# Nanobody variants against a Lentzea MarR family regulator

The target is a MarR family DNA-binding transcriptional regulator from Lentzea: MAEVFEDAESVMAHLRALRQELLTTSIEPSGDQARSGLTAPQVGLIRSLVVEGSATVTELARRLSLSHSTTSGIVDRLQARGLVTREPDPHDRRYTRIEVTAPVQGYTREISEGPYGRLTRALDAASAAERKAVLEGLETLRALLSR

Starting nanobody, numbered sequentially rather than by an antibody scheme: QVQLQESGGGLVQAGGSLRLSCAASGNTSRLFAMGWYRQAPGKERELVASIIFGILTDYADSVKGRFTISRDNAKNTVYLQMNSLKPEDTAVYYCAAAKLLGSDKDTNDEGFYKYWGQGTQVTVSS

The predicted pose of the binder on its target:
Amino acid sequence: MAEVFEDAESVMAHLRALRQELLTTSIEPSGDQARSGLTAPQVGLIRSLVVEGSATVTELARRLSLSHSTTSGIVDRLQARGLVTREPDPHDRRYTRIEVTAPVQGYTREISEGPYGRLTRALDAASAAERKAVLEGLETLRALLSR
Amino acid sequence: QVQLQESGGGLVQAGGSLRLSCAASGNTSRLFAMGWYRQAPGKERELVASIIFGILTDYADSVKGRFTISRDNAKNTVYLQMNSLKPEDTAVYYCAAAKLLGSDKDTNDEGFYKYWGQGTQVTVSS
């Protein structure tokens, strides 16, 4: 009984890690200047915002396994091109969150219709009690995993 | 299951103009990048123009100022207006498209694009 639960925990953690690896580009600096197109790191940063949501530069750097300075530079270039914005965090205005702009949002429907979109819609439709139960269950499971 | 269909190719005299169209059909939800490649006989296929998120355009140096890419998002159709055509523009022109997931390459890399049309011939006579 206990070994089955450990195996299930391990499988879930691996699936989440694999999901992040498949959806997050391993990024190396390309060329010294971006052309009019987008570099792989720039696409990867946009993808992270679309799939994993808005984030601070520090959070993006962690998601993308890049230095803070490299990540900030990518954000600057994407902002200059109208693809992301810096917005004050609604819960703490000292922090800035990076969000995609309307042009990007218009092209994200395929991602929102995939497995994660279904989860998001299910939770949006759930009662507060149902959302709490799901989150508490997952928190407990993650706590067991981190031992 | 995205299908791309090019049209508008043909024979034209040097100095003339053509407008290529590429209509996307099938599961076309949010093709964020679309573009045109060309392949002349005996040469490698090369990027001609791309448009990303409907607002970022890029062009090969050999066509800058003569060609203009544009996109009608409502119809999932991309256009290539080709002006001041030269014999060296003679090639098969291919439409290409990509969705945001599934590629970790630069958008200028041919391998970034997963969906391709069958091509349309453009011939510029001297």
């Amino acid at each position: 009984m206990a070994e089955v639960f450990e195996d299930a925990e391990s499988v879930m953690a691996h699936l989440r890690a694999l999901r992040q690896e498949l959806l997050t580009t391993s990024i190396e600096p390309s060329g010294d200047q971006a052309r009019s197109g987008l570099t792989a790191p720039q696409v990867g940063l946009i993808r992270s915002l679309v799939v994993e949501g808005s984030a601070t530069v520090t959070e993006l750097a962690r998601r993308l396994s890049l230095s803070h300075s490299t990540t900030s530079g990518i954000v600057d270039r994407l902002q200059a091109r109208g693809l992301v914005t810096r917005e004050p965090d609604p819960h703490d205005r000292r922090y800035t969150r990076i969000e995609v702009t309307a042009p990007v949002q218009g092209y994200t429907r395929e991602i929102s219709e995939g497995p994660y979109g279904r989860l998001t819609r299910a939770l949006d439709a759930a009662s507060a009690a149902e959302r709490k139960a799901v989150l508490e269950g997952l928190e407990t499971l993650r706590a067991l995993l981190s031992r | 299951q995205v299908q791309l269909q090019e049209s508008g190719g043909g024979l034209v005299q040097a100095g003339g103009s053509l407008r290529l169209s590429c209509a996307a059909s099938g599961n076309t939800s949010r093709l964020f990048a679309m573009g045109w490649y060309r392949q002349a006989p005996g040469k490698e296929r090369e990027l001609v123009a791309s448009i990303i998120f409907g607002i970022l355009t890029d062009y090969a140096d050999s066509v800058k100022g003569r060609f203009t890419i544009s996109r009608d998002n409502a119809k999932n159709t991309v256009y290539l207006q080709m002006n001041s055509l030269k014999p060296e523009d003679t090639a098969v022109y291919y439409c290409a498209a990509a969705k945001l997931l599934g590629s970790d390459k630069d958008t200028n890399d041919e391998g970034f694009y997963k969906y391709w049309g069958q091509g349309t011939q453009v011939t510029v006579s001297s």

Binding has not been measured; every structure and effect described here is a computed prediction.

1. What do F32L in CDR1 and L56H in CDR2 do to the starting nanobody, which serves as the template? Result: Predicted affinity falls. In the template, F32 rests against target Y107, and L56 against target L38 and R81. The variant cannot be placed reliably, so its contacts are unknown, and the template stays.

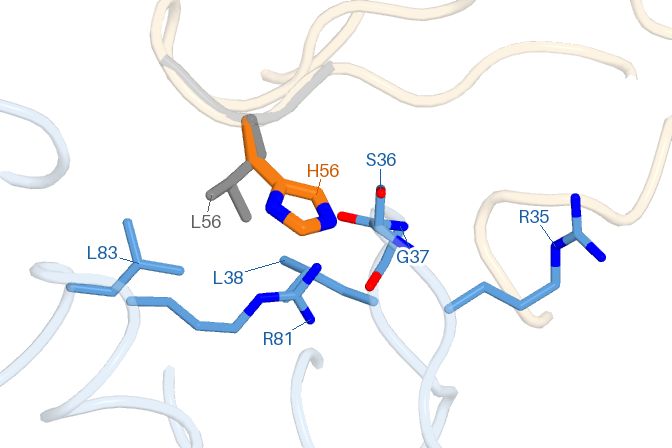
L56H overlaid on the template's pose near target L38 and R81, with the old side chain gray, the new one orange and target residues blue. Throughout, dashed lines are the polar contacts of just the one model drawn; some don't hold up in repeat predictions, and the text doesn't count them.

2. How does S29Y in CDR1 fare with T107N and N108D in CDR3? Result: The trio is predicted to impair binding severely. Binder S29 and N108 only graze the target, whereas T107 lies against target L38 and hydrogen-bonds to its backbone. Disturbing that anchor may be costly, but there is no trustworthy model of the variant to confirm it.

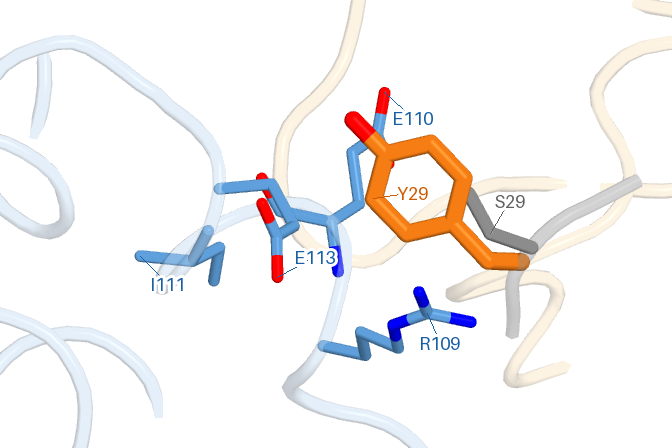
S29Y superimposed on the template's pose beside target R109, E110 and I111.

3. What follows from L56G and Y59F in CDR2? Result: Predicted affinity falls steeply. Binder Y59 has no stable target contact, while glycine removes the side chain that meets target L38 and R81. Lost packing is a plausible cause, although the variant's placement is uncertain.

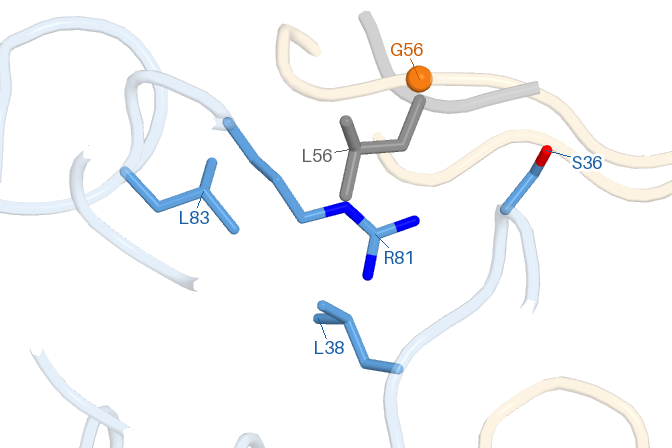
L56G laid onto the template's pose near target L38, R81 and L83.

4. What happens with I55V and L56V in CDR2 plus S103G in CDR3? Result: Predicted affinity holds about level, and the template is kept. V55 loosens the contact with target L83 and P103, while V56 nestles against target G37, L38 and L83. The binder shifts, losing hydrogen bonds to target R47, S36 and Y107. The packing of V56 may offset these losses.

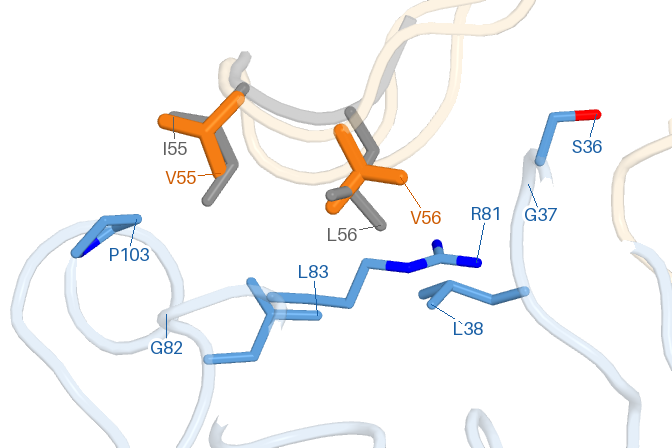
I55V and L56V among target G37, L38, L83 and P103.

5. How do L100M and D106S in CDR3 compare with the template? Result: Predicted binding is essentially unchanged, and neither is adopted. M100 lies against target R47 and I111 but lacks leucine's contact with V50 and its backbone hydrogen bond to R47. S106 bonds to the target backbone at L38 instead of A40, perhaps a fair exchange.

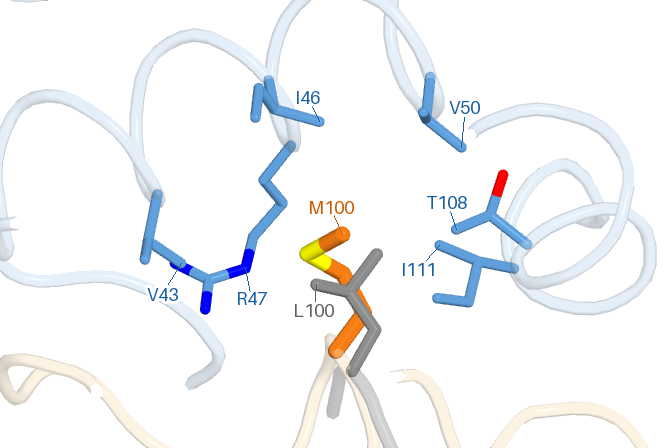
L100M beside target R47, V50 and I111.

6. What is the effect of F53Y and G54Y in CDR2 with N108D in CDR3? Result: A large fall in affinity is predicted. Binder F53 occupies a hydrophobic patch formed by target L38, I46, L83, V104 and Y107. An added hydroxyl and a bulky neighbor may fit poorly there, though no reliable pose emerges to show this.

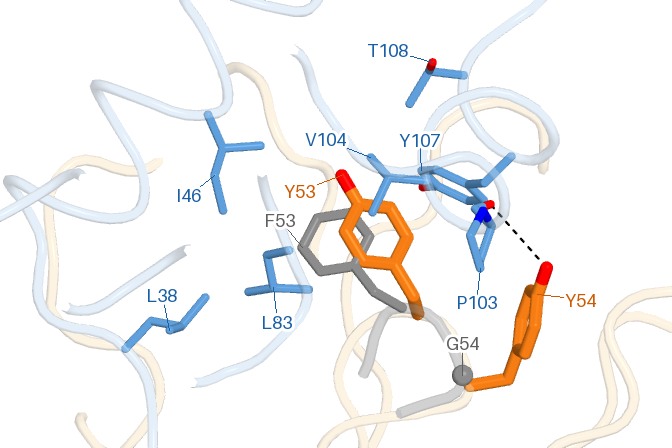
F53Y and G54Y with target L38, I46, L83, V104 and Y107.

7. What comes of combining I55V in CDR2 with L100D and L101P in CDR3? Result: These mutations are predicted to impair binding. The two template leucines together cover target R47, V50 and I111. Aspartate brings charge to a largely nonpolar contact and proline restricts the backbone; either could matter, but the new contacts are unresolved.

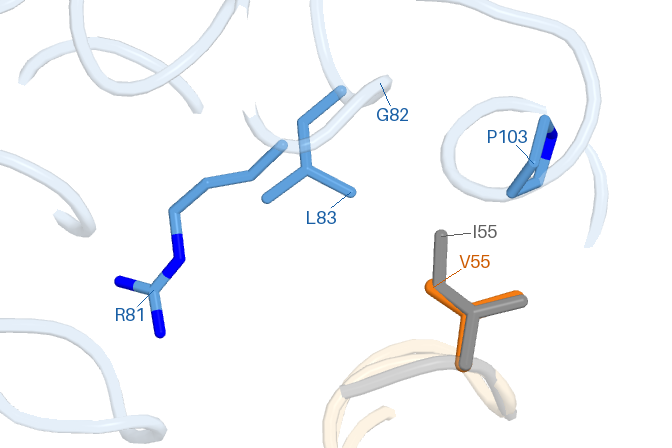
I55V overlaid on the template's pose near target L83 and P103.

8. How does the design respond to R30G in CDR1 and K99G in CDR3? Result: Predicted affinity rises, and this variant becomes the template. It gives up the packing of R30 against target Y107 and R109, and the K99 salt bridge to target E110. Elsewhere, binder D104 gains a salt bridge to target R47, and binder N73 settles against target Y107. The glycines may let the loops seat better, though their separate contributions are unknown.

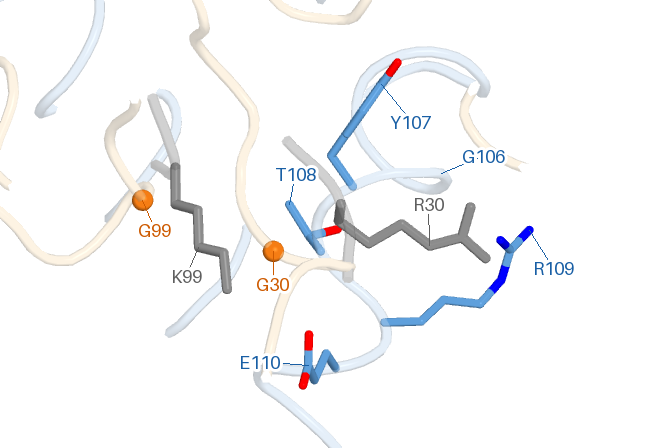
R30G and K99G near target Y107, R109 and E110.

9. What do G30S in CDR1 and L56D in CDR2 do? Result: Predicted affinity falls sharply. S30 only brushes the target. D56 forms a salt bridge with target R81 but gives up leucine's packing, and the bridge from binder D104 to target R47 disappears. A charge pair seems a poor substitute for nonpolar contact at binder position 56.

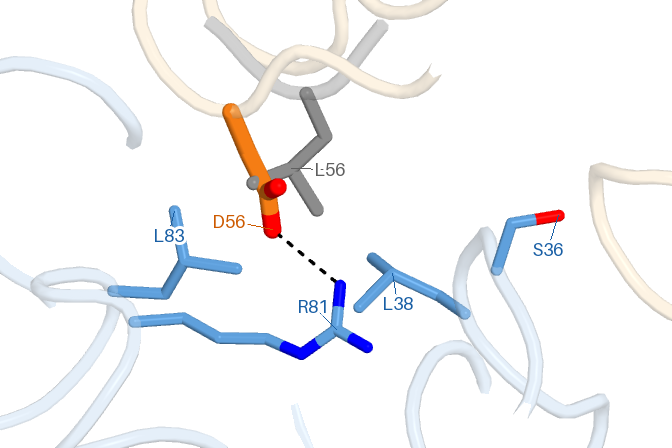
L56D beside target L38, R81 and L83.

10. What about F32V in CDR1 with G102T in CDR3? Result: The pair is predicted to improve binding, and both join the template. V32 only skims target Y107, where phenylalanine made firm contact, and binder position 102 has no lasting contact before or after. Binder framework residue K75 replaces N73 against target Y107. These contacts do not clearly explain the gain.

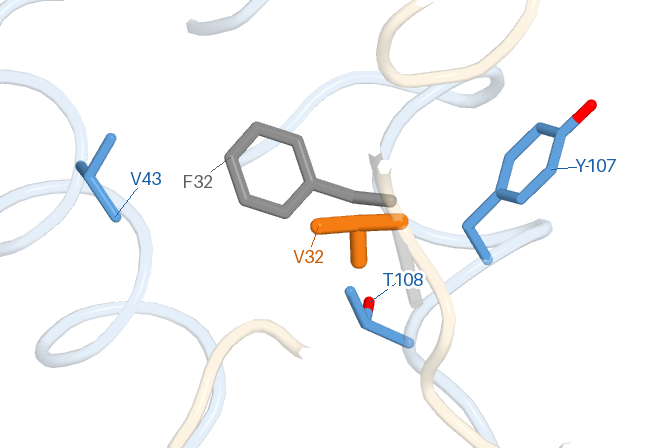
F32V with target V43, Y107 and T108.

11. How does D58L in CDR2 fare with A98G and K105S in CDR3? Result: Predicted affinity rises, and all three are carried forward. L58 extends aspartate's contact with target S36 to G37, while G98 and S105, like their predecessors, make little or no contact. Binder G30 gains a backbone hydrogen bond with target Y107, though L100 leaves target I111. The broader packing of L58 may help, but its effect is not isolated.

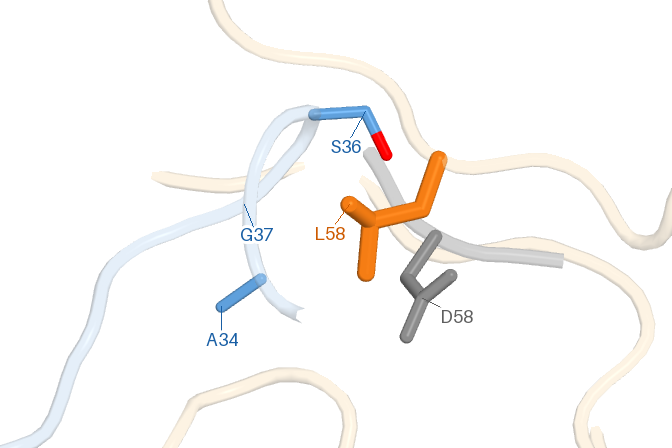
D58L next to target A34, S36 and G37.

12. What happens when CDR3 takes L100D and D104E? Result: Binding is predicted to be greatly impaired. In the template, L100 covers target I46, R47 and V50, and D104 forms salt bridges with target R19 and R47. In the variant the binder shifts, D100 makes no steady contact, and E104 merely grazes target A40. Keeping the negative charge at 104 does not preserve the bridges in this combination.

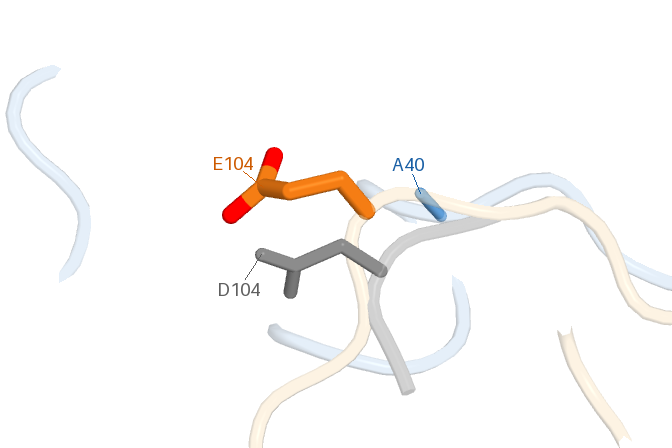
D104E near target A40, with the template laid onto the variant's pose.

13. What is the effect of L56T and T57V in CDR2? Result: Predicted affinity falls. Binder position 57 touches target S36 lightly either way, but T56 only skims target L38 and R81, where leucine sat snugly. Since similarly sized valine is tolerated in variant 4, threonine's polarity may be the problem.

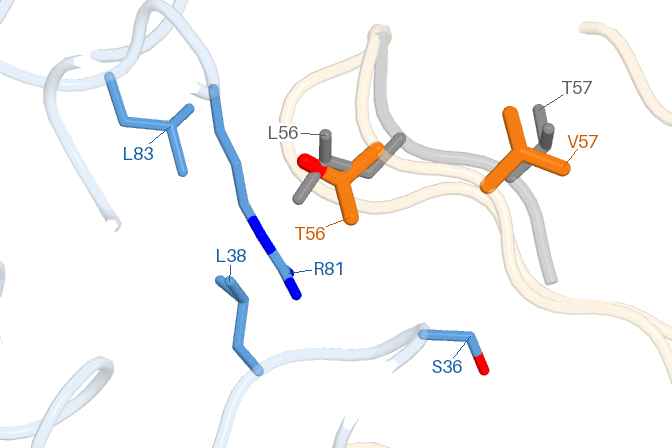
L56T and T57V beside target S36, L38 and R81.

14. How do F53L in CDR2 and L101M in CDR3 compare with the template? Result: They are predicted to impair binding heavily. L53 retains target L83 and Y107 but loses L38, I46 and V104, suggesting that leucine underfills the patch. M101 trades target I111 for V51, and target R19 loses its links to binder positions 101 and 104. Either mutation could be responsible.

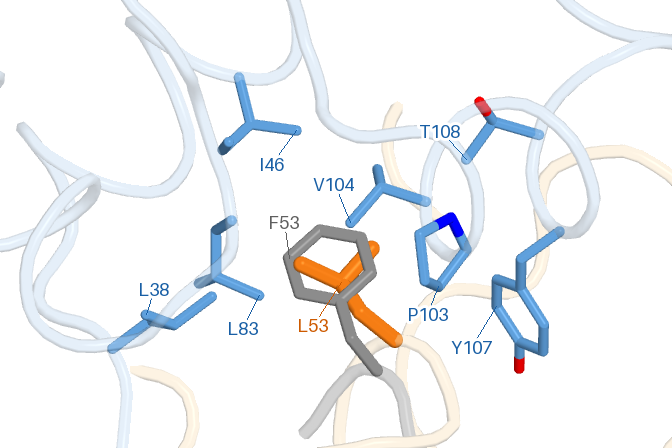
F53L among target L38, I46, L83, V104 and Y107.

15. What follows from L101I, S105I and T107H, all in CDR3? Result: Predicted affinity falls a long way. Template L101 engages target R19, R47 and I111, S105 makes only glancing contacts, and T107 holds target L38. Altered branching and extra bulk might distort the loop, but the variant's pose is too uncertain to tell.

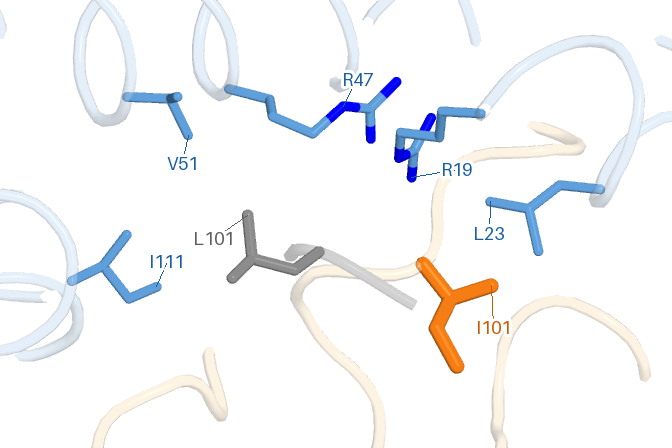
L101I superimposed on the template's pose near target R19, R47 and I111.

16. What do L31F in CDR1 and D106Q in CDR3 do? Result: The pair is predicted to impair binding. Binder position 31 hardly touches target Y107 with either side chain. Q106 stays against target T39 but lacks aspartate's hydrogen bonds to target S30 and the A40 backbone, perhaps because glutamine is too long.

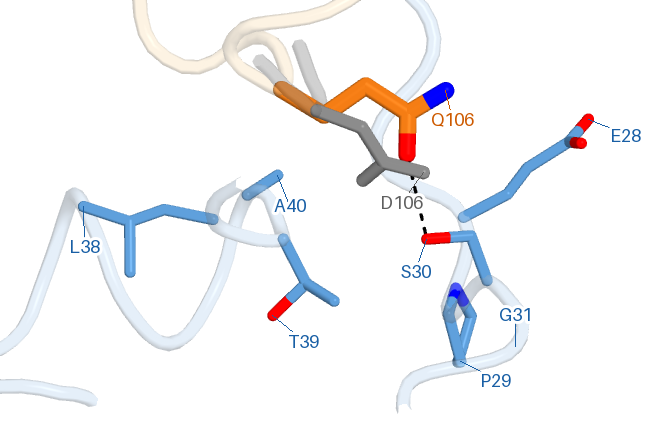
D106Q beside target S30, T39 and A40.

The best design is variant 11, which carries R30G, F32V, D58L, A98G, K99G, G102T and K105S. Its interface is modelled with confidence, and its predicted affinity is far above that of the starting nanobody.

Final sequence: QVQLQESGGGLVQAGGSLRLSCAASGNTSGLVAMGWYRQAPGKERELVASIIFGILTLYADSVKGRFTISRDNAKNTVYLQMNSLKPEDTAVYYCAAGGLLTSDSDTNDEGFYKYWGQGTQVTVSS

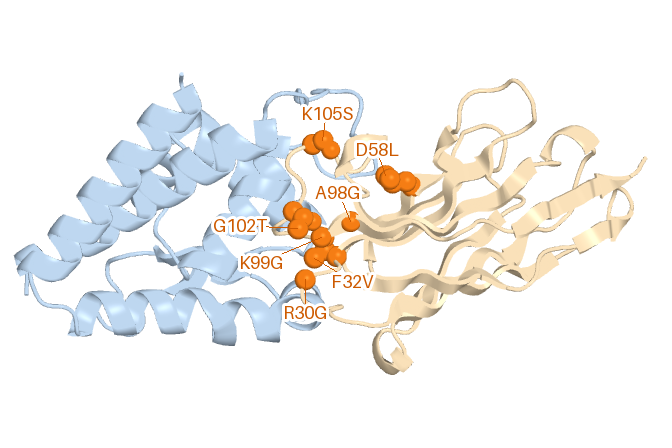
The final complex, with the target pale blue, the binder pale orange and side chains that differ from the start as orange spheres.

Against this target, the predictions favor a nonpolar CDR2: phenylalanine at 53 for the patch around target L38, I46, L83, V104 and Y107, supported by aliphatic side chains at 55, 56 and 58. In CDR3 they favor leucine or methionine at 100 and leucine at 101 against target R47 and nearby hydrophobic residues, and aspartate at 104 to pair with target R19 and R47. A short hydrogen-bonding side chain at 106 and threonine at 107 suit the target backbone from L38 to A40. Small residues at binder positions 30, 32 and 99 accompany predicted gains, even at the cost of direct contacts.

Because every variant combines mutations, these preferences are inferences. The predictions argue against glycine or polar residues at binder position 56, aspartate at 100, longer side chains at 104 and 106, and replacing F53, L101 or T107.